Designing a helical minibinder for an archaeal Roadblock/LAMTOR2 protein

The surface this binder covers is a largely helical stretch of a Roadblock/LAMTOR2 domain-containing protein from Archaea, together with neighbouring strands and loops. The binder has 93 residues and is built around two helices. Every structure and outcome described here is computed, and none has been measured.

Target sequence: MRTNQGKLVVNVAEKDILLKRFVGDFRKISGVEGCVITSSDGAILASDVSGNVNEEELGAITVFSAGIGSQLDSELKLGKLEKIVVEGPDYKIISIQSGPVFVGLSTAANVSVDMISSEVQDIASKLKEVV

Starting binder: NIFEKIDELAEVHVEEFKELIEEKIEKLKRLLEENPDDEDAEERRKLIEKLEDTLDNLEELIEEKKERFIEVVKERLERKEEEEEEEEEEEEN

Backbone model:
Amino acid sequence: MRTNQGKLVVNVAEKDILLKRFVGDFRKISGVEGCVITSSDGAILASDVSGNVNEEELGAITVFSAGIGSQLDSELKLGKLEKIVVEGPDYKIISIQSGPVFVGLSTAANVSVDMISSEVQDIASKLKEVV
Amino acid sequence: NIFEKIDELAEVHVEEFKELIEEKIEKLKRLLEENPDDEDAEERRKLIEKLEDTLDNLEELIEEKKERFIEVVKERLERKEEEEEEEEEEEEN
Repeated sequence: MRTNQGKLVVNVAEKDILLKRFVGDFRKISGVEGCVITSSDGAILASDVSGNVNEEELGAITVFSAGIGSQLDSELKLGKLEKIVVEGPDYKIISIQSGPVFVGLSTAANVSVDMISSEVQDIASKLKEVV
Repeated sequence: NIFEKIDELAEVHVEEFKELIEEKIEKLKRLLEENPDDEDAEERRKLIEKLEDTLDNLEELIEEKKERFIEVVKERLERKEEEEEEEEEEEEN
């Protein structure tokens, strides 16, 4: 659970730094214009968005979409939902549950979700291990 | 505005989850036809019934989740306005 009291304080600071690195990693994926990581309760834990992406909107969409998907998948055994994609005329939003947190990605409309899916899933799997 | 986007997203999610639930029901029904007496058959029948019930109530379930989430967003925005007002009052003094 914890190794000692001094290490627990450092671990909290390290998790904040790690979450900031994870949003940066997602943001480096070609075509990703914004990334948020949220708690299951809806708080934004970390974000990295371009000027065209509203952090609060991306966070709200992410929690709503992934939260509904996670609840339905858990209660109804729909199978493993990897991601939920919402396509708009100018953008795509990809919402993913990664353990106790949700990840929201905003991309341009012309970005192929299938082409980036492996990178997204690799980063989300690593994120799940530290949260 | 963000509330209009949440309303639109709820409608999209109703359609998306209807399709997912219908696909799952169809798959389970095929498994029952192919394996009517295997050890998982009764569990599959119960899951089909639960999925069909959820499908009938899906719009209401998503609407309830939407309304709860809108309340969370409103509370967050109200706290942000209160913090900005407090900061402005401190700067004037």

The starting design, which the prediction cannot place reliably on the target, is the first running best. All mutations are in the binder, and each variant is built from and compared with the running best.

1. What does Leu9Asp+Glu43Tyr+Phe69Val do? The predicted effect is neutral, so the starting design stays. The variant does find a position on the target: its Asp9 lies against the target's Ile61, its Val69 meets Phe64, and its Tyr43 grazes Lys77. These contacts alone do not explain why nothing is gained.

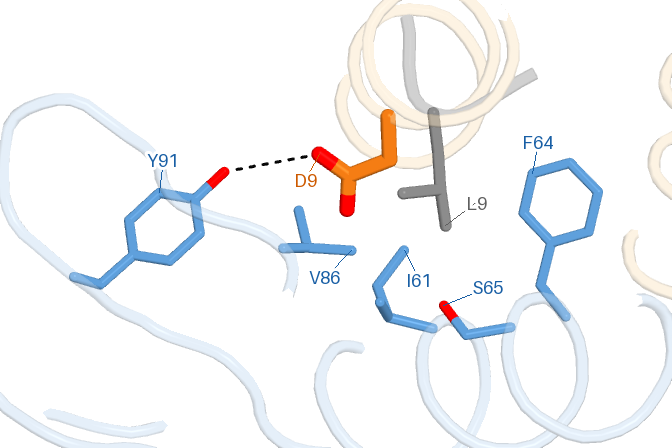
Leu9Asp beside the target's Ile61, Phe64 and Val86, with the old side chain gray, the new one orange and target residues blue. Throughout, dashed lines are the polar contacts of just the one model drawn; the discussion ignores those that don't recur across predictions.

2. How does Leu51Phe+Lys66Phe+Phe69Ile fare? It is a poorer predicted binder. All three mutations lie in the second helix and together make it more hydrophobic, but neither design docks convincingly, so no contacts explain the decline.

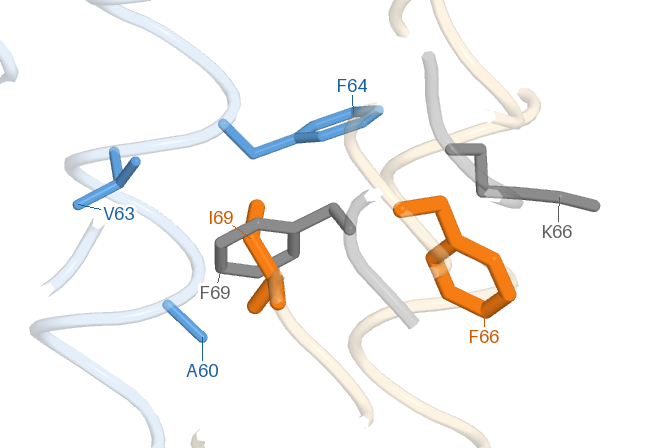
Phe69Ile and Lys66Phe with the target's Ala60, Val63 and Phe64.

3. What comes of Ala10Gln+Phe17His? The pair is predicted to impair binding. It replaces nonpolar side chains in the first helix with polar ones, which may remove useful hydrophobic surface, though the binder's placement remains too uncertain to tell.

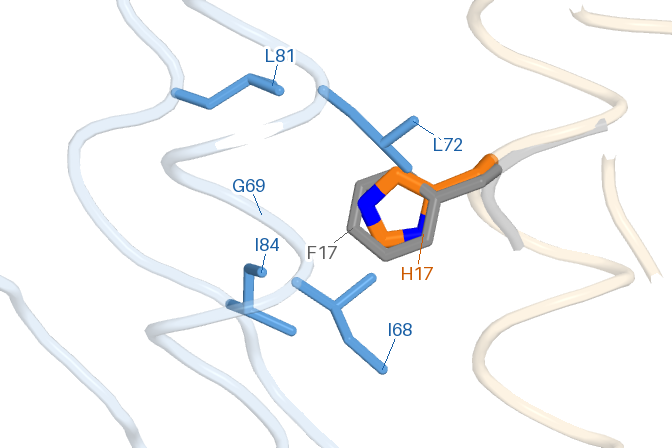
Phe17His with the target's Ile68, Leu72 and Leu81.

4. What happens with Leu9Val+Ala10His+Ile62Pro+Lys65His? The predicted effect is negative, again without a dependable binding geometry. Proline lacks the backbone NH that a helix needs, so Pro62 is a plausible culprit, but it is not tested alone.

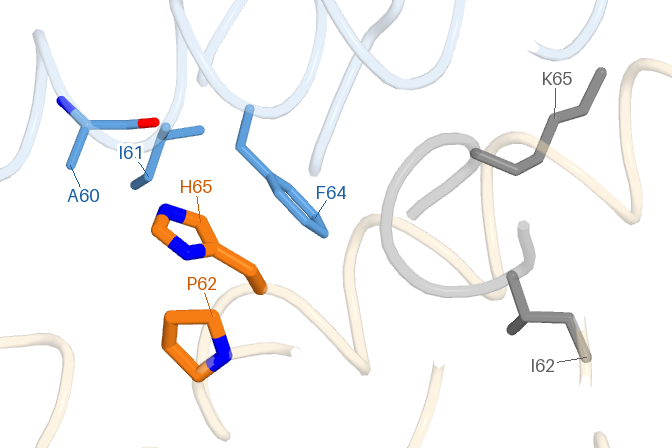
Lys65His and Ile62Pro near the target's Ala60, Ile61 and Phe64, with the old binder laid onto the new pose.

5. How does Phe17Glu+Lys50Gln+Thr54Gln compare? It is predicted to destabilize the complex. Swapping an aromatic ring for a charge at position 17 could be costly, but with no trustworthy placement that is only a guess.

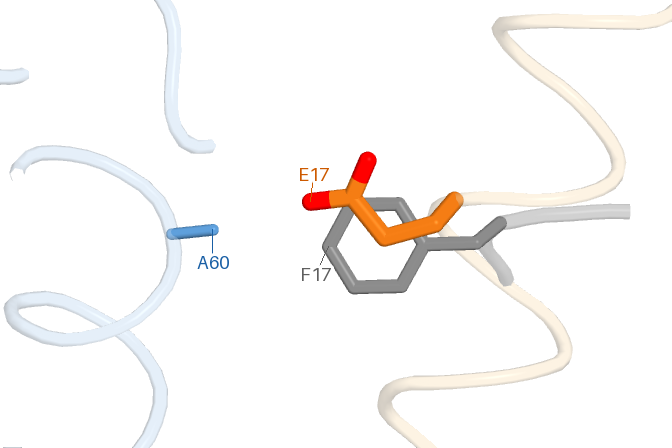
Phe17Glu and the target's Ala60, with the old binder laid onto the new pose.

6. What does Phe17Trp+Lys65Arg bring? It is predicted to improve binding and becomes the running best. The binder now settles in place, with its Trp17 against the target's Ile68, Gly69, Leu72 and Leu78, a hydrophobic patch that suits a broad indole ring. Its Arg65 lies along the target's Gly67 and Ile68, hydrogen bonding to the Gly67 backbone and to Gln71. Either mutation, or both, could be responsible.

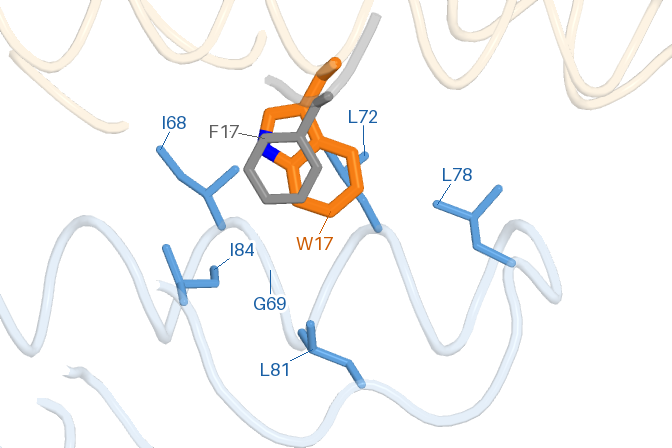
Phe17Trp among the target's Ile68, Gly69, Leu72 and Leu78.

7. What is the effect of Ala10Leu+Val72Asn+Arg76Asn? This is a much poorer predicted binder, and it no longer docks reliably. In the running best, Ala10 touches the target's Phe64 and Val72 its Asp41, while Arg76 forms a salt bridge with the target's Glu56 and a hydrogen bond to the Asp41 backbone. Asparagine cannot supply that charge, and leucine may be too large for alanine's place.

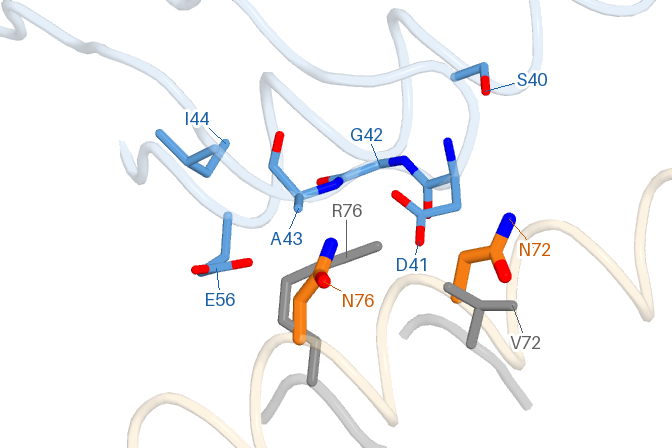
Arg76Asn and Val72Asn near the target's Asp41, Ala43 and Glu56, with the variant laid onto the earlier design's pose.

8. Where does Leu9Ala+Thr54Val+Arg65Met lead? It is predicted to stabilize the complex greatly and takes over as the running best. Ala9 keeps leucine's contacts with the target's Ile61 and Phe64 but gives up Val86. The binder's Lys5, Ile6 and Val12 newly reach the target's Ile61, Ala60 and Val86, respectively, suggesting that the smaller side chain lets the first helix sit closer. Val54 offers the target's Leu76 a wholly nonpolar partner in place of threonine. Met65 loses arginine's hydrogen bonds but still lies along the target's Gly67, Ile68 and Gln71.

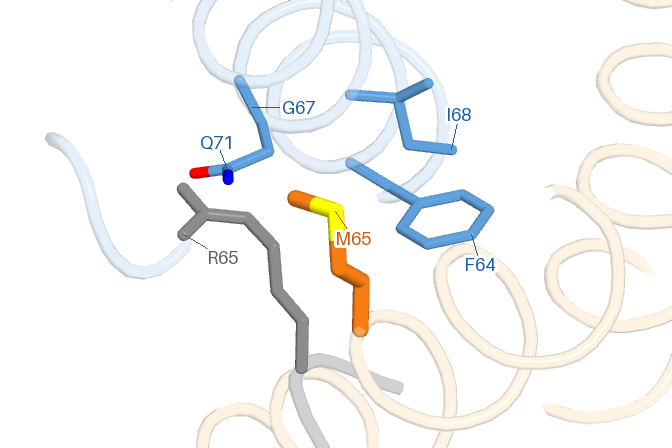
Arg65Met beside the target's Gly67, Ile68 and Gln71.

9. What follows from Val54Tyr+Leu61Val+Arg76Leu? The predicted effect is strongly negative, and the placement becomes uncertain. Tyrosine may crowd the target's Leu76, which Val54 touches, and valine may fall short of the target's Gln71, which the binder's Leu61 reaches. Removing the binder's Arg76 again forfeits the salt bridge to the target's Glu56, although other mutations accompany it both times.

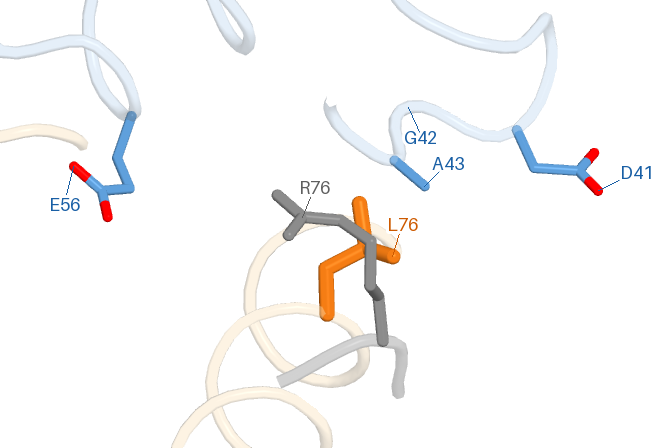
Arg76Leu with the target's Asp41, Gly42, Ala43 and Glu56.

10. What about Ala9Leu+Met65Arg? It is predicted to impair binding severely. Leu9 regains the target's Val86 and Arg65 recovers its hydrogen bonds, but the binder's Lys5 and Ile6 lose the target's Ile61 and Ala60. Since this undoes variant 8 except for Val54, the Ala9 and Met65 pair evidently matters, though their shares cannot be separated. Snug seating of the helix seems to count for more than these hydrogen bonds.

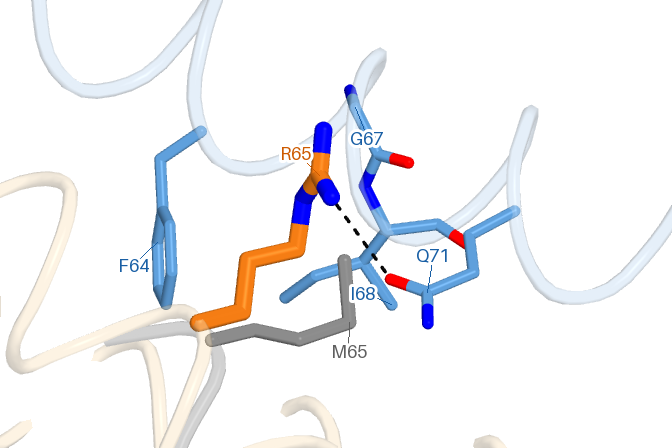
Met65Arg next to the target's Gly67, Ile68 and Gln71.

11. How does Ala9Gln+Trp17Phe+Val54Leu+Met65Glu perform? It is a poorer predicted binder. Phe17 still meets the target's Ile68 and Leu72 but misses Gly69 and Leu78, which tryptophan covers. Gln9 and Glu65 bring polar groups against the target's Ile61, Phe64 and Ile68, and the binder's Val12 and His13 slip off the target's Val86. These changes probably outweigh additions such as Leu54 reaching the target's Leu72.

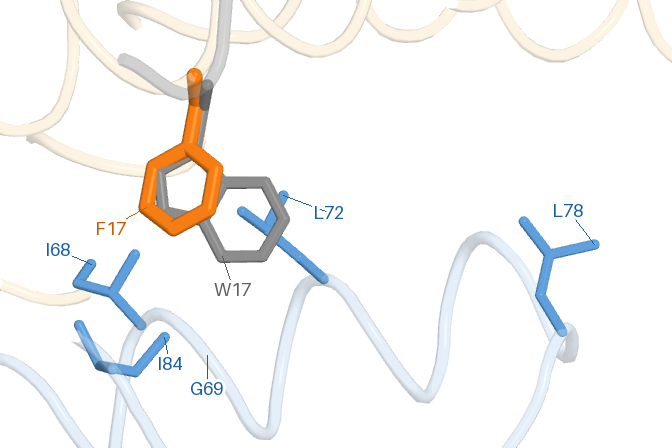
Trp17Phe with the target's Ile68, Gly69, Leu72 and Leu78.

12. What does Ile21Gly+Met65Gln+Val72Ile change? It is predicted to destabilize the complex. Gly21 loses isoleucine's contact with the target's Leu76, and glycine also tends to weaken helices. Gln65 gains a hydrogen bond to the target's Gln71 but leaves Gly67, while the binder's Ile72 touches the target's Asp41 just as valine does. The new hydrogen bond apparently does not offset the losses.

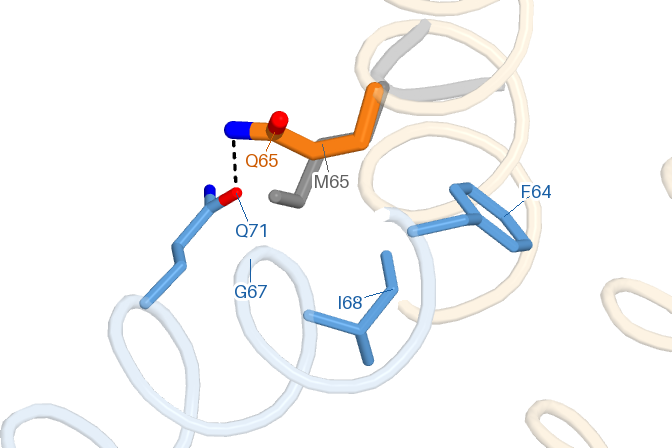
Met65Gln alongside the target's Gly67, Ile68 and Gln71.

13. What results from Lys5Tyr+Val12Thr+Phe69Pro? The predicted effect is sharply negative. Tyr5 keeps the target's Ile61 but trades Glu57 for Tyr91 and Ile93, and Thr12 only brushes the target strand where valine rests on Val86. Pro69 retains the target's Ala60 and Phe64, loses Val63 and may distort the second helix. The binder's Ile6 and Ala9 also lose the target's Ala60 and Ile61, suggesting that the first helix has shifted.

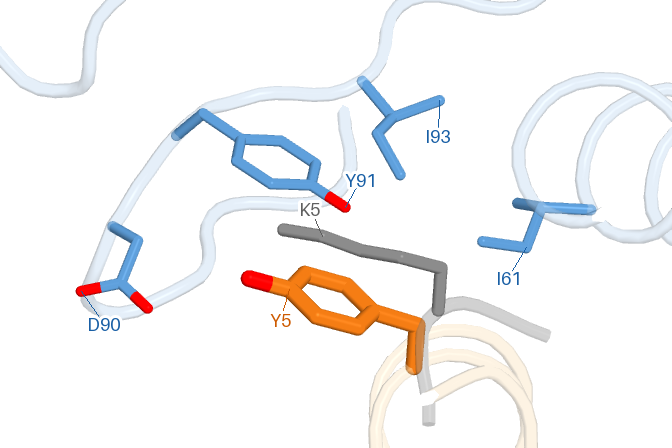
Lys5Tyr near the target's Ile61, Tyr91 and Ile93, with the old binder laid onto the new pose.

14. How does His13Asn+Asp38Gly+Met65Val turn out? It is a far poorer predicted binder, with no reliable docking. In the running best, His13 hydrogen bonds to the target's Ser65 and touches Ile68 and Val86, while the binder's Asp38 sits in a loop without a lasting target contact. Short, branched valine may fail to span methionine's patch from the target's Gly67 to Gln71, but the cause is unresolved.

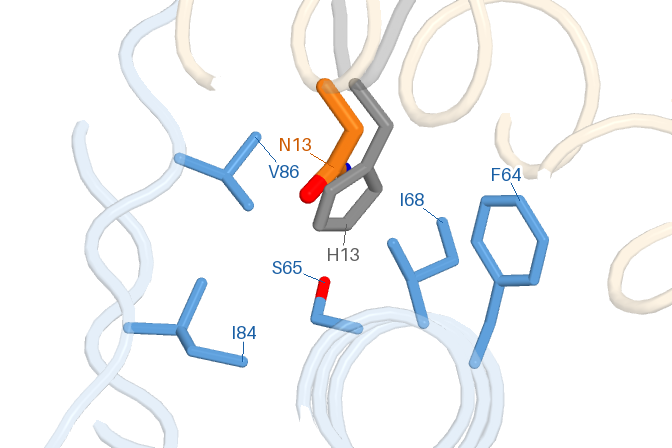
His13Asn by the target's Ser65, Ile68 and Val86.

15. What is the outcome of Lys5Glu+Ala10Glu+Lys80His? It is predicted to destabilize the complex badly, leaving the binder without a clear position. Lys5 normally lies by the target's Glu57 and Ile61, and Lys80 forms a salt bridge with the target's Glu56. Removing positive charge and adding negative charge near these glutamates is likely unfavorable, as is putting glutamate where Ala10 meets the target's Phe64.

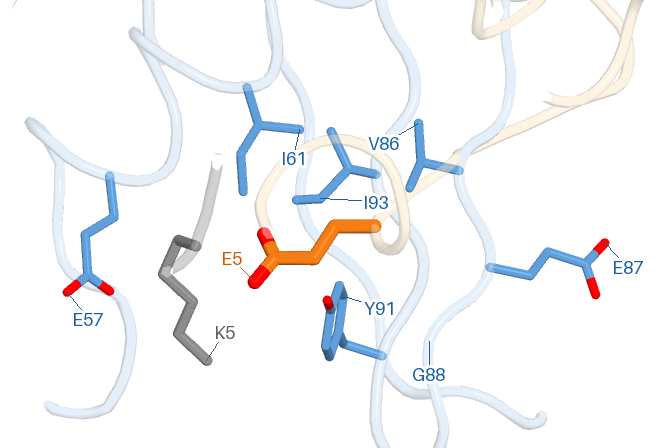
Lys5Glu near the target's Glu57 and Ile61, with the variant laid onto the earlier design's pose.

16. What does Ile2Arg+Leu61Phe+Phe69Met do? It is predicted to impair binding greatly, and the docking becomes unreliable. The binder's Ile2 rests on the target's Glu56, Glu57 and Ala60, its Leu61 on Gln71, and its Phe69 on Ala60, Val63 and Phe64. Arginine might seem suited to the glutamates, but any benefit is hidden, perhaps by the altered shapes at all three sites.

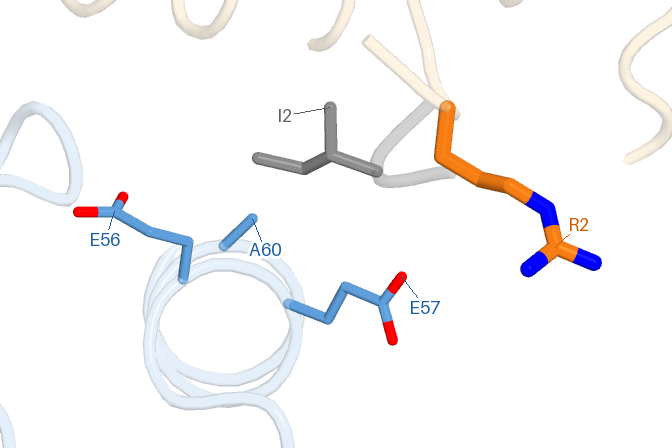
Ile2Arg near the target's Glu56, Glu57 and Ala60, with the variant laid onto the earlier design's pose.

17. What comes of His13Asn+Glu16Met+Lys24His+Leu51Ala? The set is predicted to improve binding and becomes the running best. Asn13 keeps the hydrogen bond to the target's Ser65 and the contact with Ile68, though not Val86, so it can be accommodated despite variant 14. Met16 reaches the target's hydrophobic Ile84, where glutamate has no stable partner. His24 hydrogen bonds to the target's Leu76 backbone and rests on Leu78, which lysine only skims. Ala51 largely withdraws from the target's Leu76, while the binder's Leu47 picks up the target's Lys77. The extra contacts plausibly explain the gain, but no mutation is isolated.

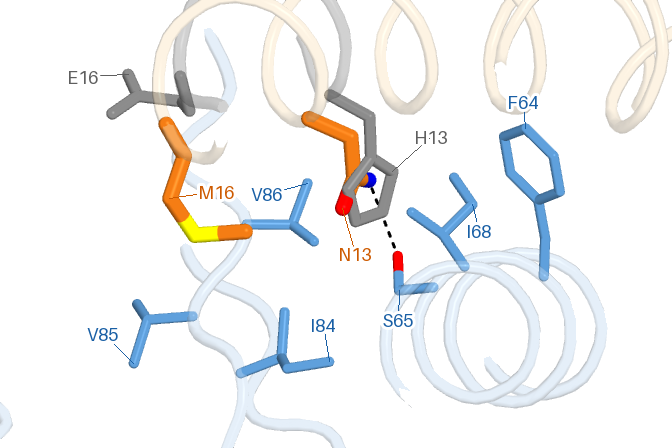
His13Asn and Glu16Met with the target's Ser65, Ile68, Ile84 and Val86.

Variant 17 is the best design overall, a far better predicted binder than the start, with a confidently modelled interface. It carries Leu9Ala+His13Asn+Glu16Met+Phe17Trp+Lys24His+Leu51Ala+Thr54Val+Lys65Met.

Final binder: NIFEKIDEAAEVNVEMWKELIEEHIEKLKRLLEENPDDEDAEERRKLIEKAEDVLDNLEELIEEMKERFIEVVKERLERKEEEEEEEEEEEEN

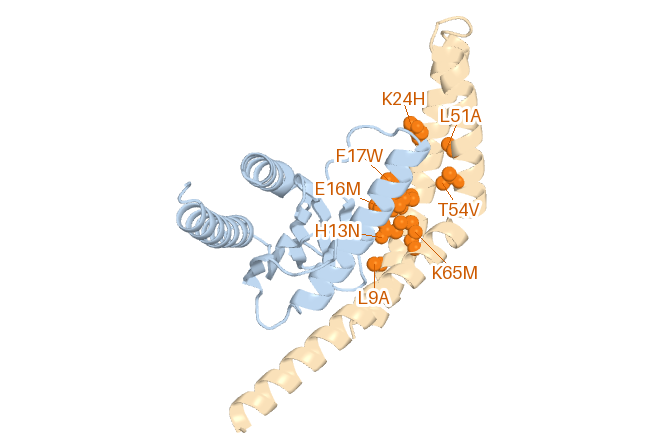
The final complex, with the target pale blue, the binder pale orange and side chains that differ from the start as orange spheres.

What does this target want from a binder? The predictions favor broad hydrophobic coverage, although the evidence comes from combined mutations. On the first helix, that means a large aromatic at 17 over the target's Ile68, Leu72 and Leu78, and small alanines at 9 and 10 against its Phe64. Nonpolar residues at binder positions 12, 16 and 21 cover the target's Val86, Ile84 and Leu76. On the second helix, the favored choices are Val54 against the target's Leu76, Met65 along its Ile68 and Gln71, and Phe69 over its Ala60, Val63 and Phe64.

Polar groups are favored where they have partners: the binder's Glu8, Asn13 and His24 hydrogen bond to the target's Tyr91, Ser65 and Leu76 backbone, respectively. Positive side chains at binder positions 5, 76 and 80 suit the target's Glu56 and Glu57. The predictions argue against negative charge near those glutamates, bulk at 9 or 10, proline or glycine within the helices, and trading hydrophobic fit at 65 for hydrogen bonds.